Side-chain changes in a minibinder against a Capnocytophaga nuclease domain protein

The target was the Phage-Barnase-EndoU-ColicinE5/D-RelE like nuclease 3 domain-containing protein from Capnocytophaga.

Target sequence: MNKNKIQKLVEFALSDRLNQHKEIVIGKVSKVQADFFLQEIGIDLENAERCLDTSAIRHIIKEHGSEKTEQARGQVPINLDDFELITSILENADEISYKGKNRLKQDTFVYKKKIQDIYVVMEAVRLSKKKGNKISICTMYKIKGSRSKKTTSL

Starting binder sequence: SPAELFPEDVPFLTALKRVYYQAENGMLSMSALEDALILVQFLEGQADDDDDESIAVKKQFKKTRKALQKEIARQRAAA

Predicted starting complex, target first:
Amino acid sequence: MNKNKIQKLVEFALSDRLNQHKEIVIGKVSKVQADFFLQEIGIDLENAERCLDTSAIRHIIKEHGSEKTEQARGQVPINLDDFELITSILENADEISYKGKNRLKQDTFVYKKKIQDIYVVMEAVRLSKKKGNKISICTMYKIKGSRSKKTTSL
Amino acid sequence: SPAELFPEDVPFLTALKRVYYQAENGMLSMSALEDALILVQFLEGQADDDDDESIAVKKQFKKTRKALQKEIARQRAAA
């Protein structure tokens, strides 16, 4: 379900001529994660909607989607298939860390998961009086994972 | 580059108004306009709306986004 929805959103973000905004709900904050957020920032986010939008997708591709930008940061370029991993990374992260407030004064959390490379996803808590609080993906990048240096003799 | 348009040592609202002015006065290349639009649309979508200060910042994001879109359209038509 979410994999197909994310794939369609990525296709829309890349095919949209005028950068139109579209947002999907890709999950809800679990009780376990809500307890962690409550401990770290004092906000109850249980069942808050977890969101991904086309603006975040375009931002990620612009900042992390090219060899040139990632070589300068010691990172590996994000490809389009990587967006399909977001739900798995957020649900099965190896590490979750509070990273303080961003420039919009929003609380941020980083999720790390090693698959082949080490994926890093950042979410920001988004406050709204009328719409309720949400948590939104704001960036994703990956770092080259260590590969075996063992050389097999020919 | 987004870092050049939104330096860390400049308040966000000030930087947004500066980009608005630059777009309105034709001071930005197409590359800078497109980079700014991606970032401004992203931040507009992410911005809070839980108090008056946040609402004011979100309104400036919208104003600056519209100026960027208008200038992009103008430069494309002139090409």
């Amino acid at each position: 379900m979410n994999k197909n929805k994310i794939q369609k959103l990525v296709e829309f973000a890349l095919s949209d001529r005028l950068n139109q905004h579209k947002e999907i709900v890709i999950g809800k904050v679990s009780k376990v994660q809500a307890d962690f957020f409550l401990q770290e920032i004092g906000i109850d986010l249980e069942n808050a909607e977890r969101c991904l939008d086309t603006s975040a997708i375009r931002h990620i591709i612009k900042e992390h989607g090219s060899e040139k930008t990632e070589q300068a940061r010691g990172q590996v370029p994000i490809n389009l298939d990587d967006f399909e991993l977001i739900t798995s990374i957020l649900e099965n992260a190896d590490e979750i860390s509070y990273k303080g407030k961003n420039r919009l004064k929003q609380d941020t959390f980083v999720y790390k998961k090693k698959i082949q490379d080490i994926y890093v996803v950042m979410e920001a808590v988004r406050l709204s009086k009328k719409k309720g609080n949400k948590i939104s993906i704001c960036t994703m990048y990956k770092i080259k994972g260590s590969r075996s240096k063992k050389t097999t003799s020919l | 580059s987004p870092a050049e348009l939104f330096p860390e040592d400049v308040p966000f609202l000030t930087a947004l108004k500066r980009v608005y002015y630059q777009a309105e006065n034709g001071m930005l290349s197409m590359s800078a306009l497109e980079d700014a639009l991606i970032l401004v649309q992203f931040l507009e979508g992410q911005a809070d709306d839980d108090d008056d200060e946040s609402i004011a910042v979100k309104k400036q994001f919208k104003k600056t986004r519209k100026a960027l879109q208008k200038e992009i359209a103008r430069q494309r038509a002139a090409a």

Nothing was measured in a laboratory: the structures were computed, and every effect was judged from the predicted interface.

The first trial applied F12->Y + L37->M to the starting design, which served as the incumbent, or best design so far. F12, in the binder's first helix, lay against target R103 and L104, while L37, in the second helix, only brushed target N19. The variant was expected to bind about equally well, and the incumbent stayed. Y12 kept the same partners, suggesting room for a hydroxyl, and M37 had no consistent contact with the target.

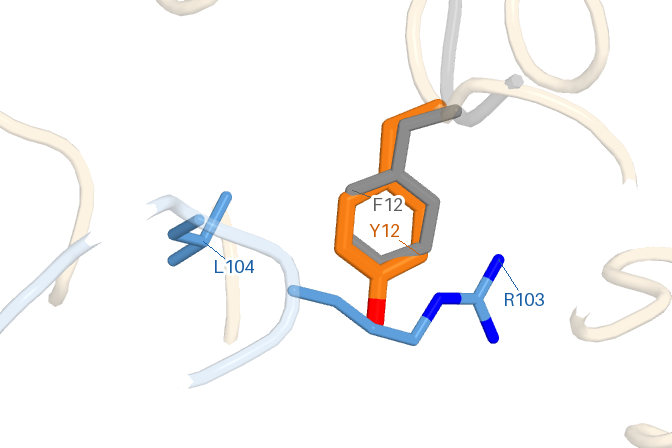
F12->Y beside target R103 and L104, with the old side chain in gray, the new one in orange and the target residues in blue. These views use one predicted model apiece and draw its polar contacts as dashes; only those that persist from model to model count as bonds in the text.

D35->W replaced a second-helix aspartate that rested against target K62 and formed a salt bridge with it. Predicted binding was essentially unchanged, and the change was not kept. W35 lay against target K62 and E63, so its broad ring may have made up for the lost charge pair.

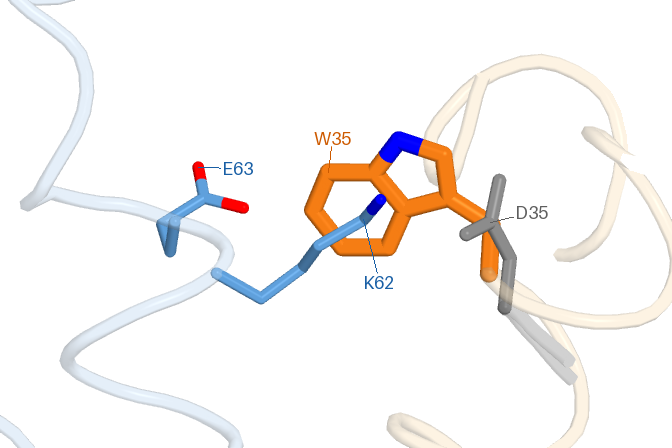
D35->W with target K62 and E63.

In E8->I + L43->R, the binder gave up a loop glutamate that grazed target R103 and a second-helix leucine that grazed target L104. This variant was expected to be a far weaker binder and was discarded. It could not be placed on the target with confidence. A long, charged arginine beside the nonpolar target L104 was a plausible cause, although the trial did not separate the two changes.

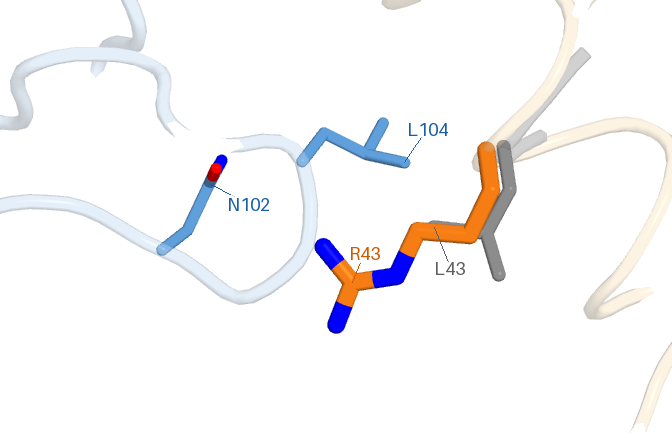
L43->R with target N102 and L104.

I38->M altered a second-helix residue that sat against target R58, H59 and K62. The result was expected to be a comparable binder, leaving the incumbent in place. Of those partners M38 retained only K62, which suggested that the exact fit of the isoleucine was not critical.

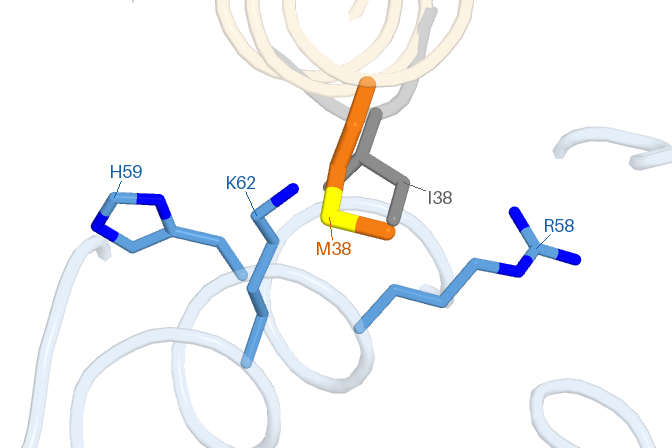
I38->M with target R58, H59 and K62.

F12->L exchanged the ring lying against target R103 and L104 for a smaller aliphatic group. The variant was expected to be a stronger binder and became the incumbent. L12 touched those residues only lightly, but the binder's acidic loop shifted, bringing D48, D49 and D50 against target R126, K131 and K130, respectively, while D49 lost its backbone hydrogen bond with target L127. The local contacts did not explain the gain; perhaps the smaller residue let the binder settle differently.

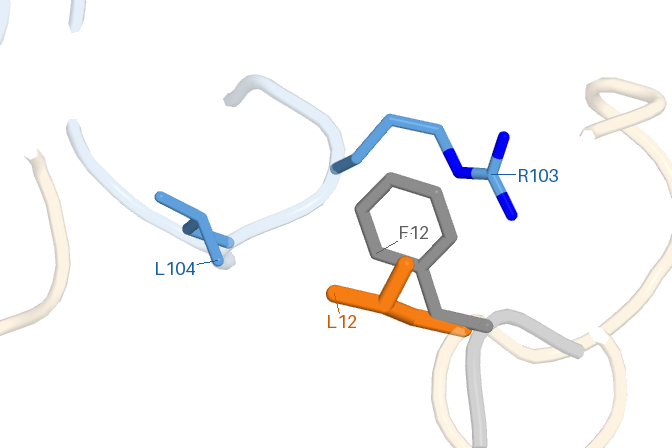
F12->L with target R103 and L104.

The next trial made Q46->L in the second helix. The glutamine had hydrogen-bonded to the backbone of target I137 and, through its own backbone, to target Q106. A stronger binder was expected, and the change was carried forward alongside L12. L46 preserved the bond to target Q106 and packed against target L104, while binder Q41 and F42 gained contact with target S55. Covering a nonpolar target residue with a leucine was apparently worth more than the glutamine's side-chain hydrogen bond.

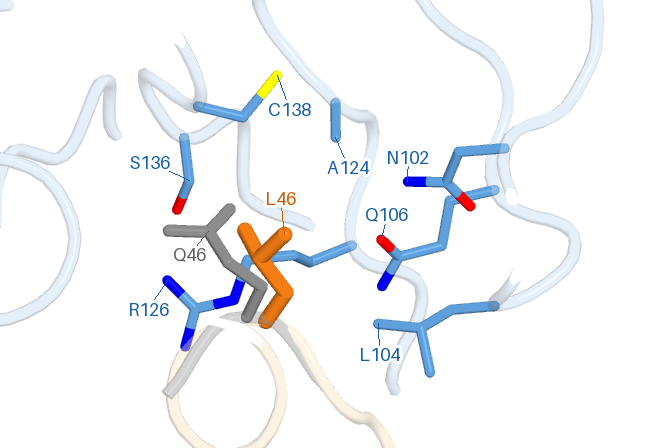
Q46->L with target residues including L104, Q106, A124 and C138.

L46->W + D49->Q enlarged the residue touching target L104 and Q106 and neutralized a loop aspartate in light contact with target S128 and K130. Expected to be a much weaker binder, the variant was dropped. No reliable arrangement of the complex emerged. Tryptophan may have been too bulky for the space that leucine occupied, though a contribution from Q49 could not be excluded.

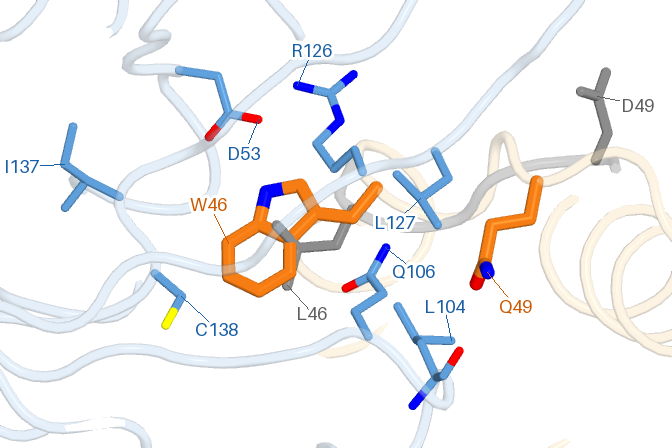
L46->W + D49->Q with target residues including L104, Q106, R126 and L127.

L46->V + F61->I reduced two side chains that both leaned on target L104, one from the second helix and one from the third. The prediction was for a far weaker binder, so the incumbent stood. V46 kept only the backbone hydrogen bond to target Q106, and I61 scarcely reached target L104. Although binder L43 moved against that leucine, the combined loss of nonpolar cover probably outweighed it. Neither change could be blamed alone.

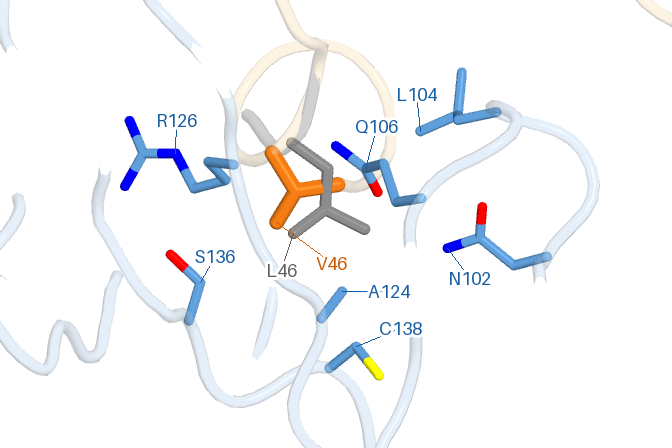
L46->V with target residues including L104, Q106 and C138.

F42->N put a small amide in place of a second-helix ring that contacted target S55, A56, H59 and C138. This design was expected to be a weaker binder and was set aside. N42 hydrogen-bonded to the backbone of target C138 but lost the ring's packing, and binder L46 slipped from target L104 to A124. The polar bond seemed a poor substitute for a broad nonpolar surface.

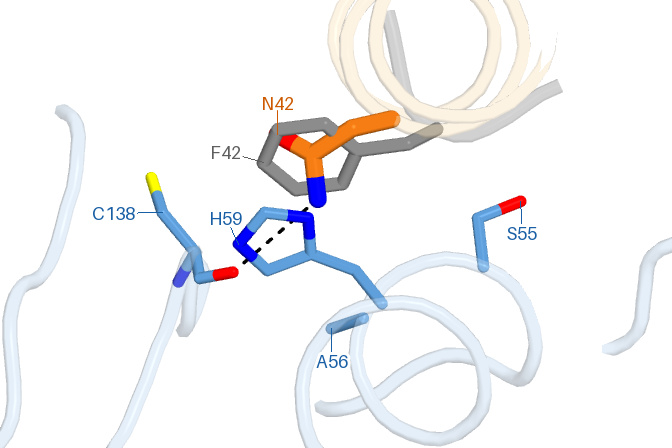
F42->N with target S55, A56, H59 and C138.

E8->N removed the charge from the loop residue at the edge of target R103. Binding was expected to remain about the same, and the incumbent was retained. N8 made equally slight contact, consistent with a side chain that contributed little to the interface.

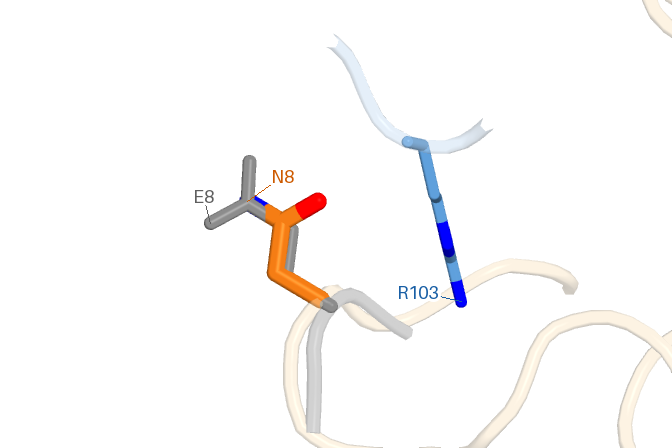
E8->N with target R103.

With L46->S, a small polar residue replaced the leucine that packed against target L104 and bonded through its backbone to target Q106. A much weaker binder was expected, and the change was rejected. S46 kept the backbone bond without the packing, and binder Q41 lost its hydrogen bond to target S55. Binder D48 gained contacts with target Q106, R126 and L127, but these apparently could not compensate for the space left unfilled.

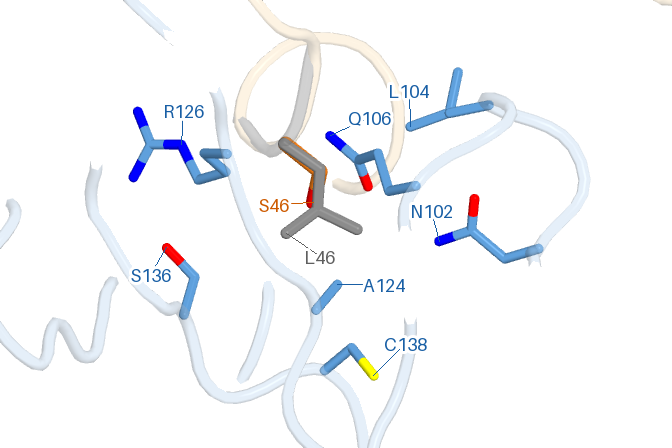
L46->S with target residues including L104, Q106 and R126.

E8->W + F42->T changed both the glutamate bordering target R103 and the ring that covered target S55, A56, H59 and C138. The pair was expected to give a weaker binder and was not adopted. W8 lay against target R103, although binder F6 lost its backbone hydrogen bond to that arginine. T42 only skimmed target S55 and H59, and binder L46 again left target L104. The resemblance to F42->N pointed to the missing ring, without ruling out an effect of W8.

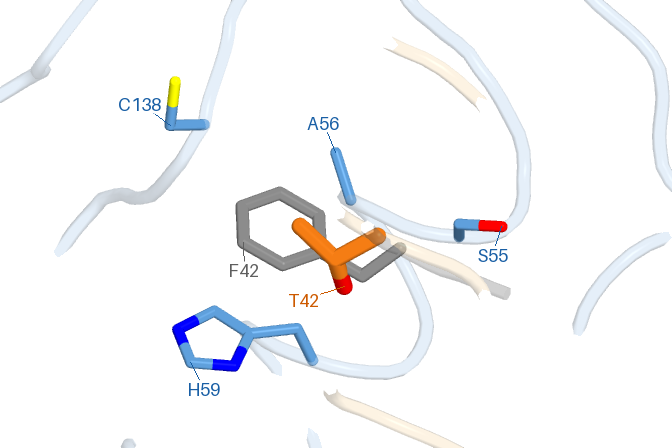
F42->T with target S55, A56, H59 and C138.

L46->Y introduced an aromatic ring where leucine met target L104 and Q106. The variant was expected to be a far weaker binder than the incumbent, which stayed. Its position on the target could not be predicted reliably. Because this change was made alone, it gave firmer support to the inference that the site had no room for a large ring.

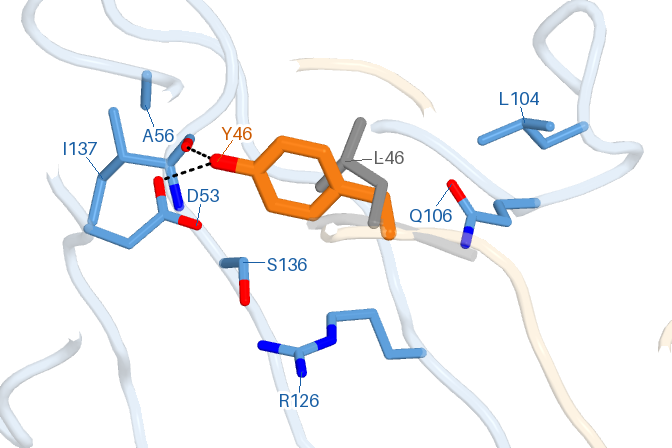
L46->Y with target residues including D53, L104, Q106 and I137.

K58->Q neutralized a lysine in the binder's third helix that lay near the similarly charged target K131. No appreciable difference in binding was expected, and the lysine remained. Q58 had no lasting target contact, while binder D48 gained a salt bridge with target R126. Any repulsion between the flexible lysines had probably cost little.

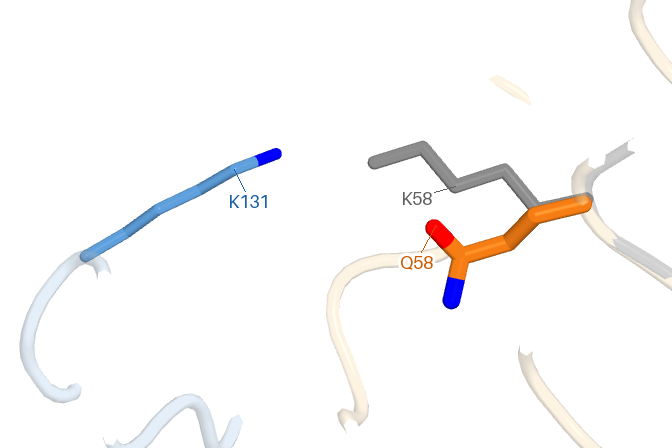
K58->Q with target K131.

L39->Y + D49->G involved two residues with only glancing contacts: the second-helix leucine near target H59, and the loop aspartate near target S128 and K130. The variant was expected to be a stronger binder, and both changes joined L12 and L46 in the new incumbent. Y39 lightly touched target H59 and R103, as G49 did target L127 and S128. Elsewhere, binder L43, L46 and D48 gained packing against target L104, C138 and R126, respectively, while F42 lost it with target S55. Glycine may have freed the loop to seat its neighbors better, but the credit could not be divided between the changes.

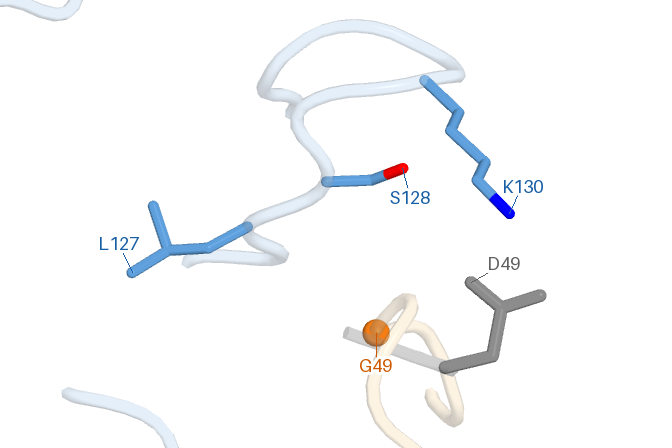
D49->G with target L127, S128 and K130.

L46->Q returned glutamine to a position where leucine now touched both target L104 and C138. It was expected to make a weaker binder, so leucine was kept. Q46 maintained the backbone bond to target Q106 and recovered the hydrogen bond to the backbone of target I137. The nonpolar packing disappeared, however, as did the salt bridges from binder D48 to target R126 and K131. The apparent preference for nonpolar contact here thus held in a second background.

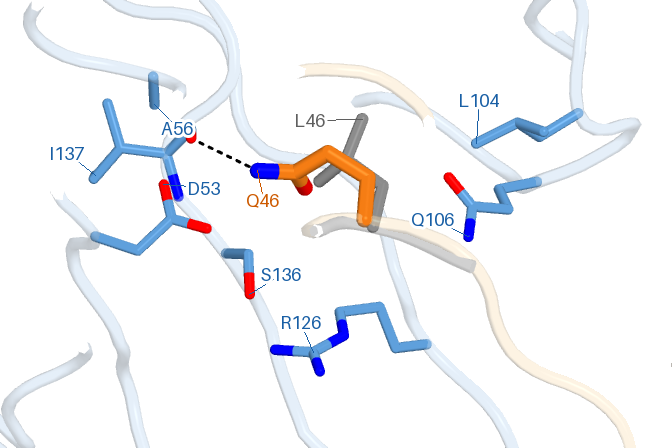
L46->Q with target residues including L104, Q106, R126 and I137.

L43->V shortened another second-helix residue resting on target L104. The expectation was a weaker binder, and the incumbent held. V43 still reached target L104, but binder L46 no longer did, and new contacts such as a hydrogen bond from binder Y39 to target R103 did not offset the change. The shorter, beta-branched valine may have disturbed how the helix sat on this patch.

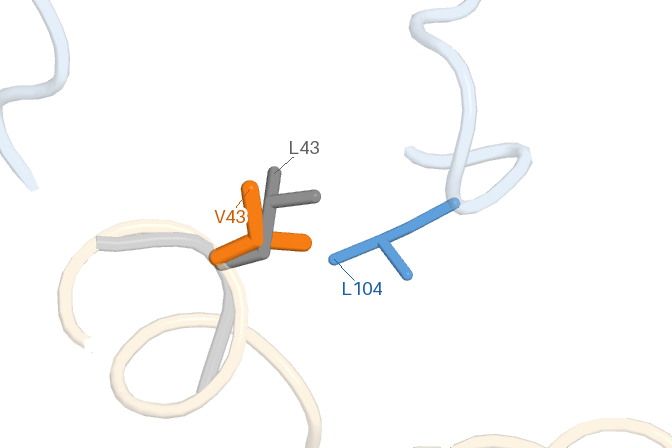
L43->V with target L104.

F42->Q substituted a flexible amide for the ring, which in this incumbent contacted target A56, H59 and C138. The variant was expected to be a weaker binder and was not kept. Q42 touched and hydrogen-bonded to target H59 and also bonded to the backbone of target C138. Yet binder L46 parted from target L104, and binder F6 lost its bond to target R103. The phenylalanine seemed both to supply its own packing and to hold the neighboring leucine in place.

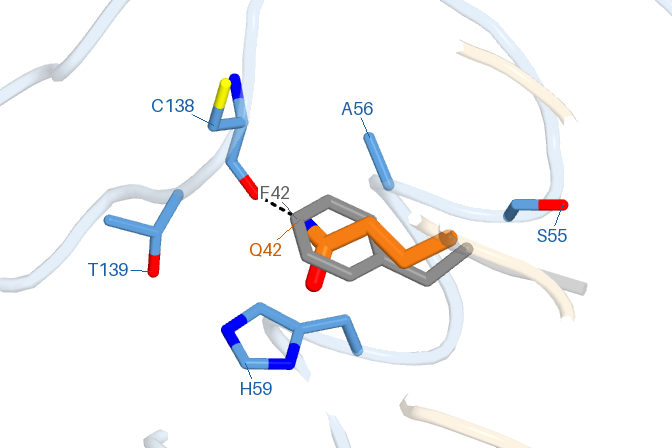
F42->Q with target S55, A56, H59, C138 and T139.

The best design of the series therefore carried F12->L + L39->Y + Q46->L + D49->G. It was expected to be a far stronger binder than the starting design, and its interface was predicted with confidence.

Final binder sequence: SPAELFPEDVPLLTALKRVYYQAENGMLSMSALEDALIYVQFLEGLADGDDDESIAVKKQFKKTRKALQKEIARQRAAA

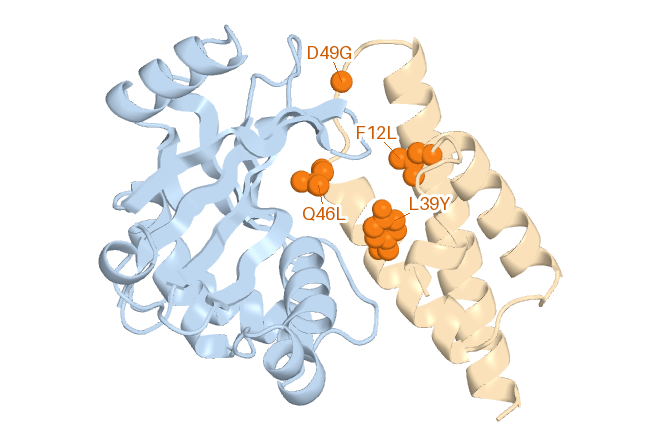
The whole final complex, with the target in pale blue, the binder in pale orange and the side chains that differ from the start as orange spheres.

Against this target, the predictions favored a closely fitted nonpolar face on the binder's second helix: phenylalanine at 42 against target A56, H59 and C138, and leucines at 43 and 46 around target L104, joined by F61 from the third helix. Position 46 called for a nonpolar side chain of medium size. Glutamine there was expected to weaken binding, and serine or tyrosine to weaken it greatly, as were the paired changes containing valine or tryptophan. The predictions also argued against polar residues at 42, even when they made new hydrogen bonds, and against valine or, less certainly, arginine at 43.

Around that core, the favored design held target R103 through the backbone of binder F6, P7 and V10, reached target N19 and S55 through Q41, and paired D48 with target R126 and K131 while D50 bonded to the target loop from S128 to K130. Leucine was preferred to an aromatic ring at binder position 12, and Y39 and G49 were favored as a pair. The single changes tried at binder positions 8, 35, 38 and 58 made little predicted difference.